A tyrosine juts from the start of a long loop in the rRNA maturation RNase YbeY, offering a binder both an aromatic ring and a hydroxyl. Nearby lie a strand edge and a helix bearing two histidines.

The target, from a Lentisphaerota bacterium, has this sequence: MRNALRTGPANGNIGPAMRISVLNRQKCLRLQPDFLKKLSAFFASLPGLSGRLPPSLAIVLVDHRGMIRLQANARDEQDATDVLCFPYRRVPGEPPDEATADIIINVERAAAVAARSGTGAIREIALYLAHALDHLGGGRDSSPAGRRLMRSRELRWLRKACRAGLLQDRDRR

The starting minibinder has 70 residues: MTEEERREEARRAAREIQEQLEEYIGYIDPPRIRENMRRKFQILREQGISAEEAVDIVLEAFLGVEVVEN

A model of the two together, with the target as the first chain:
Amino acid sequence: MRNALRTGPANGNIGPAMRISVLNRQKCLRLQPDFLKKLSAFFASLPGLSGRLPPSLAIVLVDHRGMIRLQANARDEQDATDVLCFPYRRVPGEPPDEATADIIINVERAAAVAARSGTGAIREIALYLAHALDHLGGGRDSSPAGRRLMRSRELRWLRKACRAGLLQDRDRR
Amino acid sequence: MTEEERREEARRAAREIQEQLEEYIGYIDPPRIRENMRRKFQILREQGISAEEAVDIVLEAFLGVEVVEN
């Protein structure tokens, strides 16, 4: 049996860690301080996303009002969406190792959806994050079949996060 | 142009671009965004792209918001 003492990436083989910041602009739900950072790093390590994400990411937590303000130049102001992504498209000559993106999560909507469905708000937020990362990693849902494929893998990622102890199946808070 | 003059030009351009976007972006971290805009502008200027065209290219990069519905 080969030496199992070298678990995970070996020293010198580890690429730069993704830089993740979380900006809280809402009071609808209290989250553990590093929940989203740990979850994002976990998703970024998965085969479906590894090597496909920008090296820097900001996650901004908002309520309905905050989401509507951000949607003003993207969508109709009358309906707040679940999650919004600013991919900050690279310009010619920009090094790829300096690329960044922002993910905006509507925590108020996550809480409302969770209340109606009987699932946990934390799980709903995790799904919004997984979906945004799927898009940043090149996933596209321009067809009903594509949407189903994306949802299927995103739900698998959530199950993997649960098995890793980062997410609980029935988080009600 | 001196290096300091180029840096000052890039800072002014980033502020102008951010001001155009702030009507639509009230919750994003302005220092992080402004620095990204400044750097993109400077990269384009170093390639010989005119200041006016560089502003347009950077603005377009930040107007490309994607609505990601779950």

All structures and effects described here come from computation, not from experiment. Each design makes swaps in the best binder so far, called the parent. Swapped residues are the binder's, and the partners they contact are the target's.

## Design 1

What do R39->H and V68->W do together?

Predicted binding is unchanged. W68 keeps the backbone hydrogen bond to target V83 and adds contacts with C85, A132 and L136, while H39 trades a salt bridge to E98 for a hydrogen bond. Gain and loss may cancel, and the parent stays.

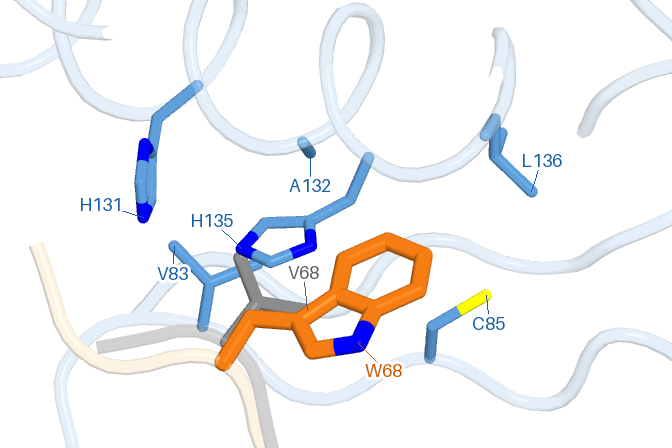
V68->W is shown with the old side chain gray, the new one orange, and target residues including V83, A132 and H135 blue. In every panel, a dashed line is a polar contact in that particular model; a bond that most other predictions lack is treated as absent in the text.

## Design 2

How does the binder fare with V67->R and N70->Q?

Computed binding holds level, so neither swap is kept. R67 still touches target L84 but leaves T81, and Q70 shifts its packing from D82 to H131. The binder's tail seems to accommodate longer polar side chains.

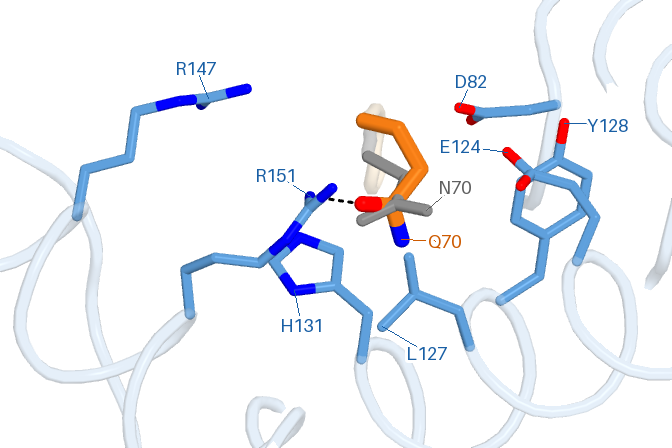
N70->Q appears among target D82, L127, Y128 and H131.

## Design 3

What follows from Y24->V and F62->Y?

The predicted effect is neutral, and the parent stands. Position 24 only grazes the target with either side chain. Y62 rests against target Y88 as phenylalanine does, so its hydroxyl apparently adds little.

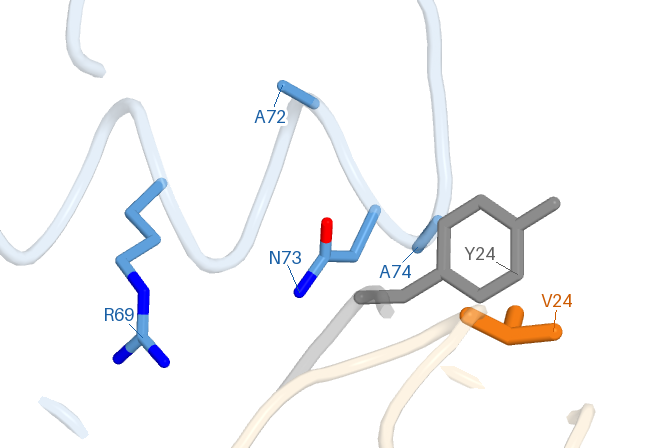
Y24->V is drawn beside target A72, N73 and A74.

## Design 4

What happens with R39->Y and A61->E?

Computed binding goes down sharply, and both swaps are dropped. The binder cannot be placed reliably, leaving only the old contacts as clues. Tyrosine cannot reproduce the salt bridge to target E98, and glutamate may crowd the spot where the small A61 meets R89.

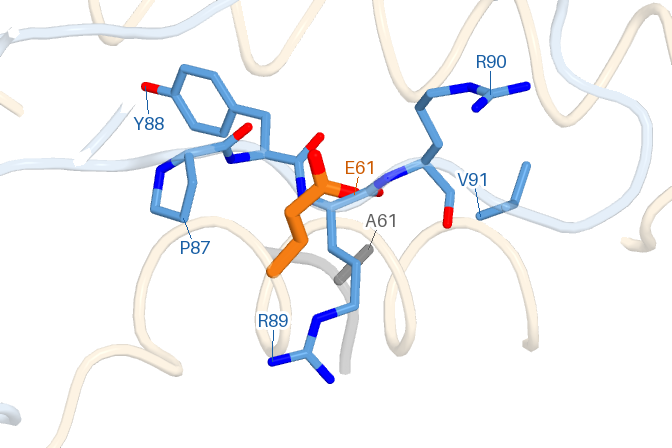
A61->E is laid onto the parent's pose near target Y88, R89 and V91.

## Design 5

Where do I33->H and V68->I lead?

The pair is predicted to boost binding, and this design becomes the parent. H33 exchanges packing against target Y88 for a hydrogen bond to D102. The larger I68 keeps V83 and H135 while reaching H131 and A132. Binder R39 also gains a salt bridge to E94. Either swap could account for the gain.

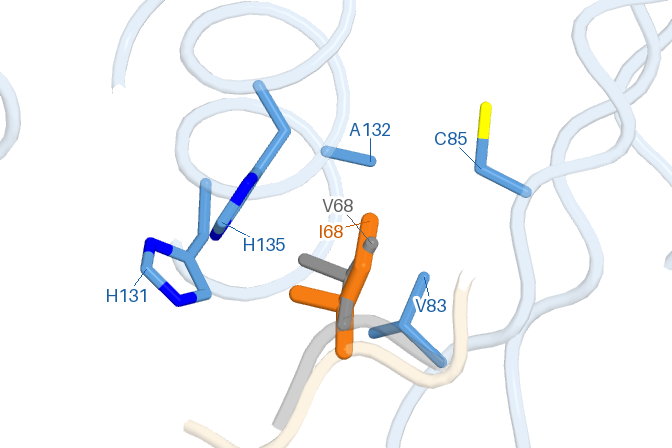
V68->I is shown with target V83, H131, A132 and H135.

## Design 6

What is the effect of R32->F and K40->F?

Predicted binding is greatly reduced, and the design is discarded. In the parent, R32 forms a salt bridge with target D102, and K40 with E94. No dependable pose emerges with the phenylalanines, plausibly because neither can pair with an acid.

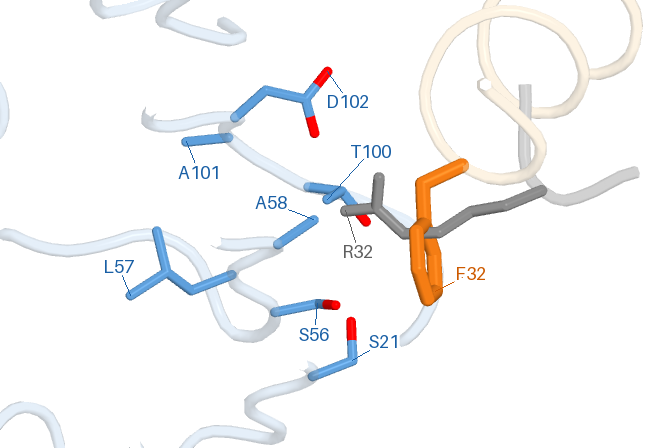
R32->F is pictured near target A58, A101 and D102.

## Design 7

How do N36->Q, E66->Y and I68->T play out?

They leave computed binding about where it is and are not adopted. Q36 touches target T100 without the hydrogen bond, and Y66 trades a salt bridge to R140 for packing against C85 and H135. T68 loses A132 and moves its backbone bond from V83 to T81. The new contacts may offset the losses.

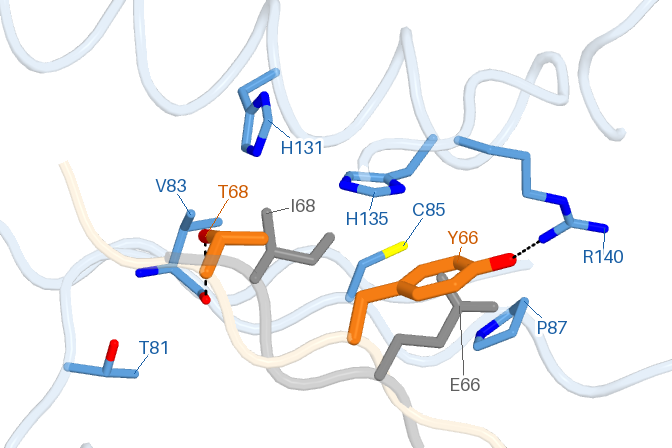
I68->T and E66->Y appear with target V83, C85, H135 and R140.

## Design 8

What comes of L44->V and I68->L?

Predicted binding is essentially the same, so the parent remains. The shorter V44 loses target P92 but holds V91, and L68 still lies against V83, A132 and H135. Both swaps preserve most of the nonpolar contact, which may suffice.

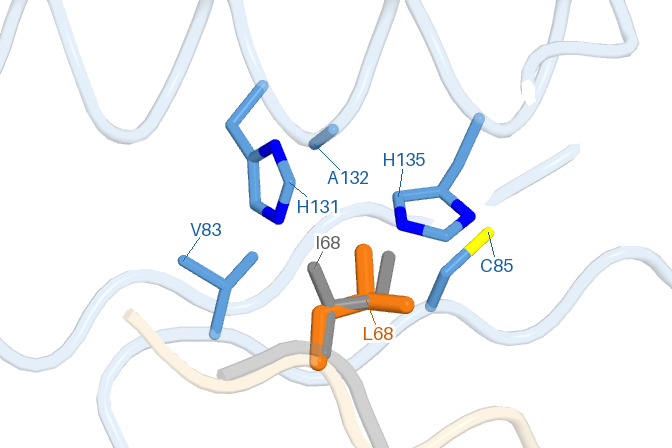
I68->L is drawn with target V83, A132 and H135.

## Design 9

What do R32->E, R39->K and I68->D bring?

The predicted effect is strongly negative, and none is kept. E32 loses the salt bridge to target D102, which probably repels it. K39 only brushes E98, where arginine bridges both E94 and E98. D68 gives up isoleucine's packing and makes just a backbone bond to H131. These costs cannot be separated.

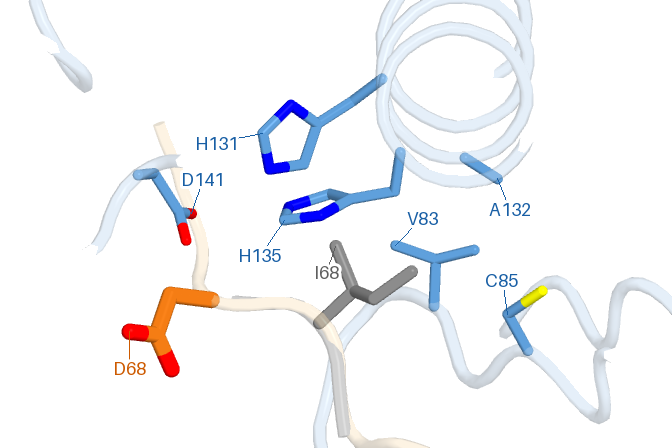
I68->D is shown among target V83, H131, H135 and D141.

## Design 10

How does the binder respond to E23->R, I25->L and K40->A?

These swaps are predicted to diminish binding severely and are set aside. No trustworthy pose results. In the parent, E23 hardly reaches the target and I25 touches F86, while K40 bonds to E94 and the backbone of Y88 and R89. Losing the lysine is the likeliest cause, though it is not isolated.

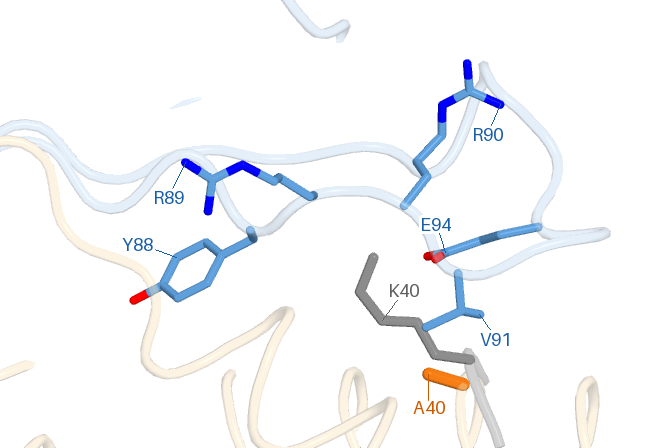
K40->A appears beside target Y88, R89, V91 and E94.

## Design 11

What results from Y24->N and Y27->W?

Computed binding stays level, and the parent is retained. N24 loses the packing against target N73, while W27 keeps target R69 and L70 and adds G66. A larger ring here brings no evident advantage.

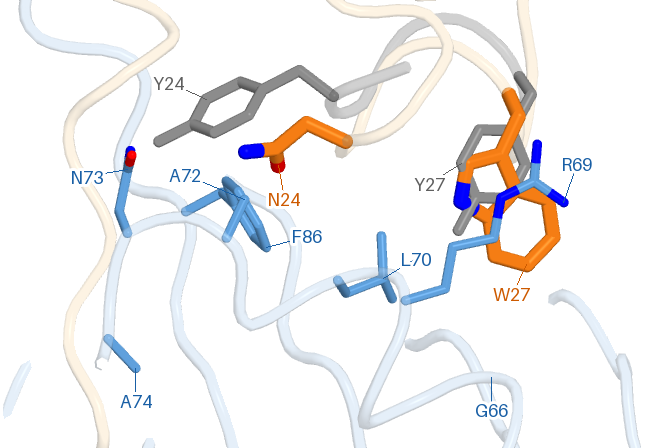
Y27->W and Y24->N are pictured with target G66, R69, L70 and N73.

## Design 12

What about Y24->G and K40->R?

Predicted binding is reduced, so both are rejected. R40 keeps the salt bridge to target E94 but loses lysine's hydrogen bonds to the Y88 and R89 backbone, suggesting that charge alone is not enough. G24 also loses packing against N73 and may loosen its own helix.

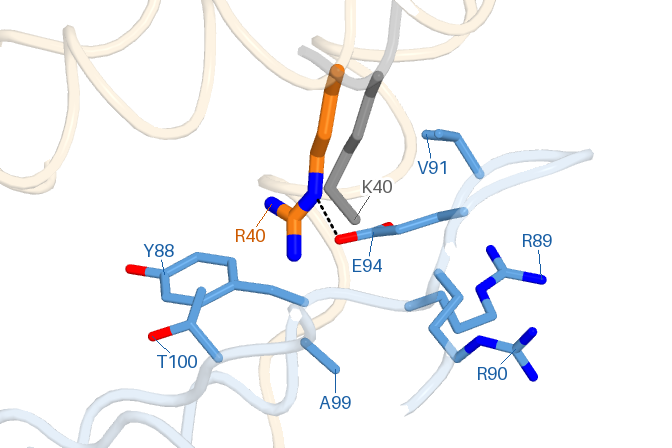
K40->R is drawn near target Y88, R89, V91 and E94.

## Design 13

How do P30->E, N36->M and F62->M turn out?

Computed binding goes up, and all three pass into the new parent. M36 replaces a hydrogen bond to target T100 with packing against T100 and Y88. M62 keeps contact with Y88, and position 30 still has no stable partner. Flexible methionines may fit well around the tyrosine, though new backbone bonds from binder G26 to target R69 and binder N70 to target R147 could also contribute.

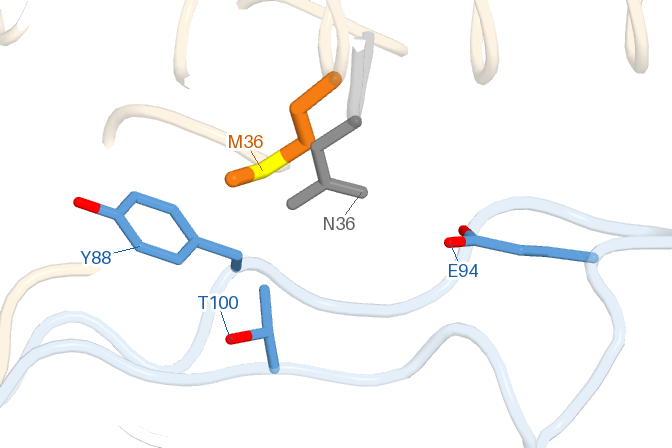
N36->M is shown with target Y88, E94 and T100.

## Design 14

What do G64->N and V65->S amount to?

Their predicted effect is negligible, and neither carries forward. N64 settles against target R89, which glycine only skims, and S65 touches F86 as valine does. This binder loop appears tolerant of small polar residues.

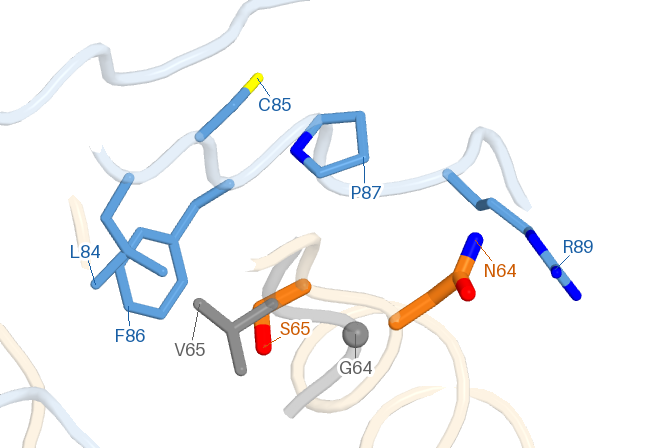
V65->S and G64->N appear alongside target F86, P87 and R89.

## Design 15

What happens with Y27->M and I28->P?

Predicted binding is improved, making this the parent. Position 27 leaves target V60, L70 and D102 to lie against F86 and Y88, whose rings suit methionine's polarizable side chain. P28 makes little contact, like the isoleucine before it, but may stiffen the binder's loop. Neither swap is tested alone.

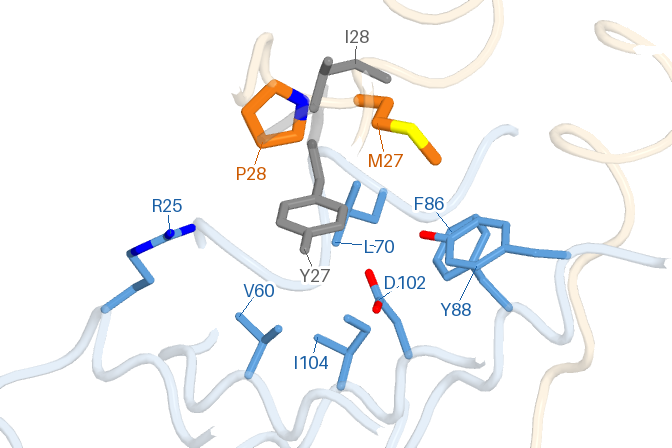
Y27->M and I28->P are drawn among target L70, F86, Y88 and D102.

## Design 16

Where do V65->S and E66->P leave the binder?

Computed binding is about unchanged, and the parent stays. S65 loses its packing against target L84 and F86. P66 touches F86 but, lacking an amide hydrogen, loses the backbone bond to C85, and binder I68 loses its bond to V83. The contacts do not explain why this costs so little.

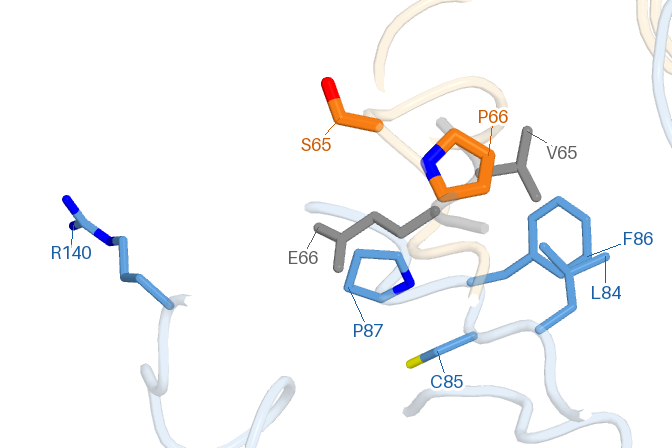
E66->P and V65->S are shown beside target L84, C85, F86 and P87.

## What the target favors

Design 15 is the best overall, with predicted binding greatly improved over the start: MTEEERREEARRAAREIQEQLEEYIGMPDEPRHREMMRRKFQILREQGISAEEAVDIVLEAMLGVEVIEN

It carries Y27->M, I28->P, P30->E, I33->H, N36->M, F62->M and V68->I. In its modelled complex, E30 forms a salt bridge with target R25.

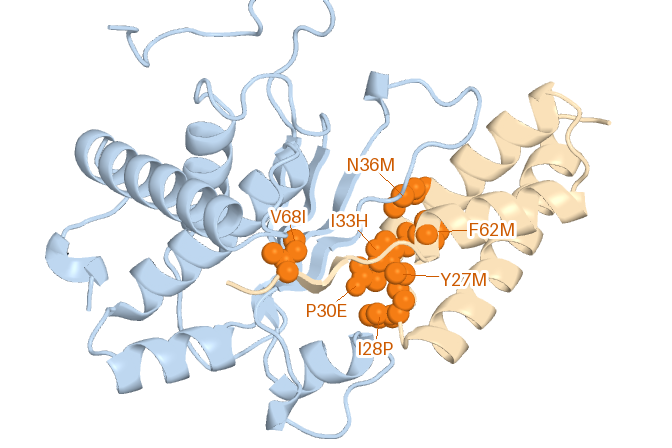
The final complex shows the target pale blue, the binder pale orange, and side chains that differ from the start as orange spheres.

The predictions favor positive side chains facing the target's acids: binder R32 at D102, R39 at E98 and K40 at E94. Lysine seems especially suited to position 40, where it also reaches the loop's backbone. Every design altering R32 or K40 has lower computed binding, although each includes other swaps.

Around target F86 and Y88, the favored set is nonpolar: binder I25 and methionines at 27, 36 and 62, with the polar H33 hydrogen bonding to Y88 and D102. Binder I43, L44 and I57 cover the target loop from V91 to E94. The binder's strand pairs with target V83 and C85, setting I68 against H131, A132 and H135, where several uncharged side chains are tolerated.

The predictions argue against removing the basic residues at 32 and 40. Less certainly, they also disfavor acids at 61 and 68, and tyrosine or lysine at 39, since each appears just once and alongside other suspect swaps.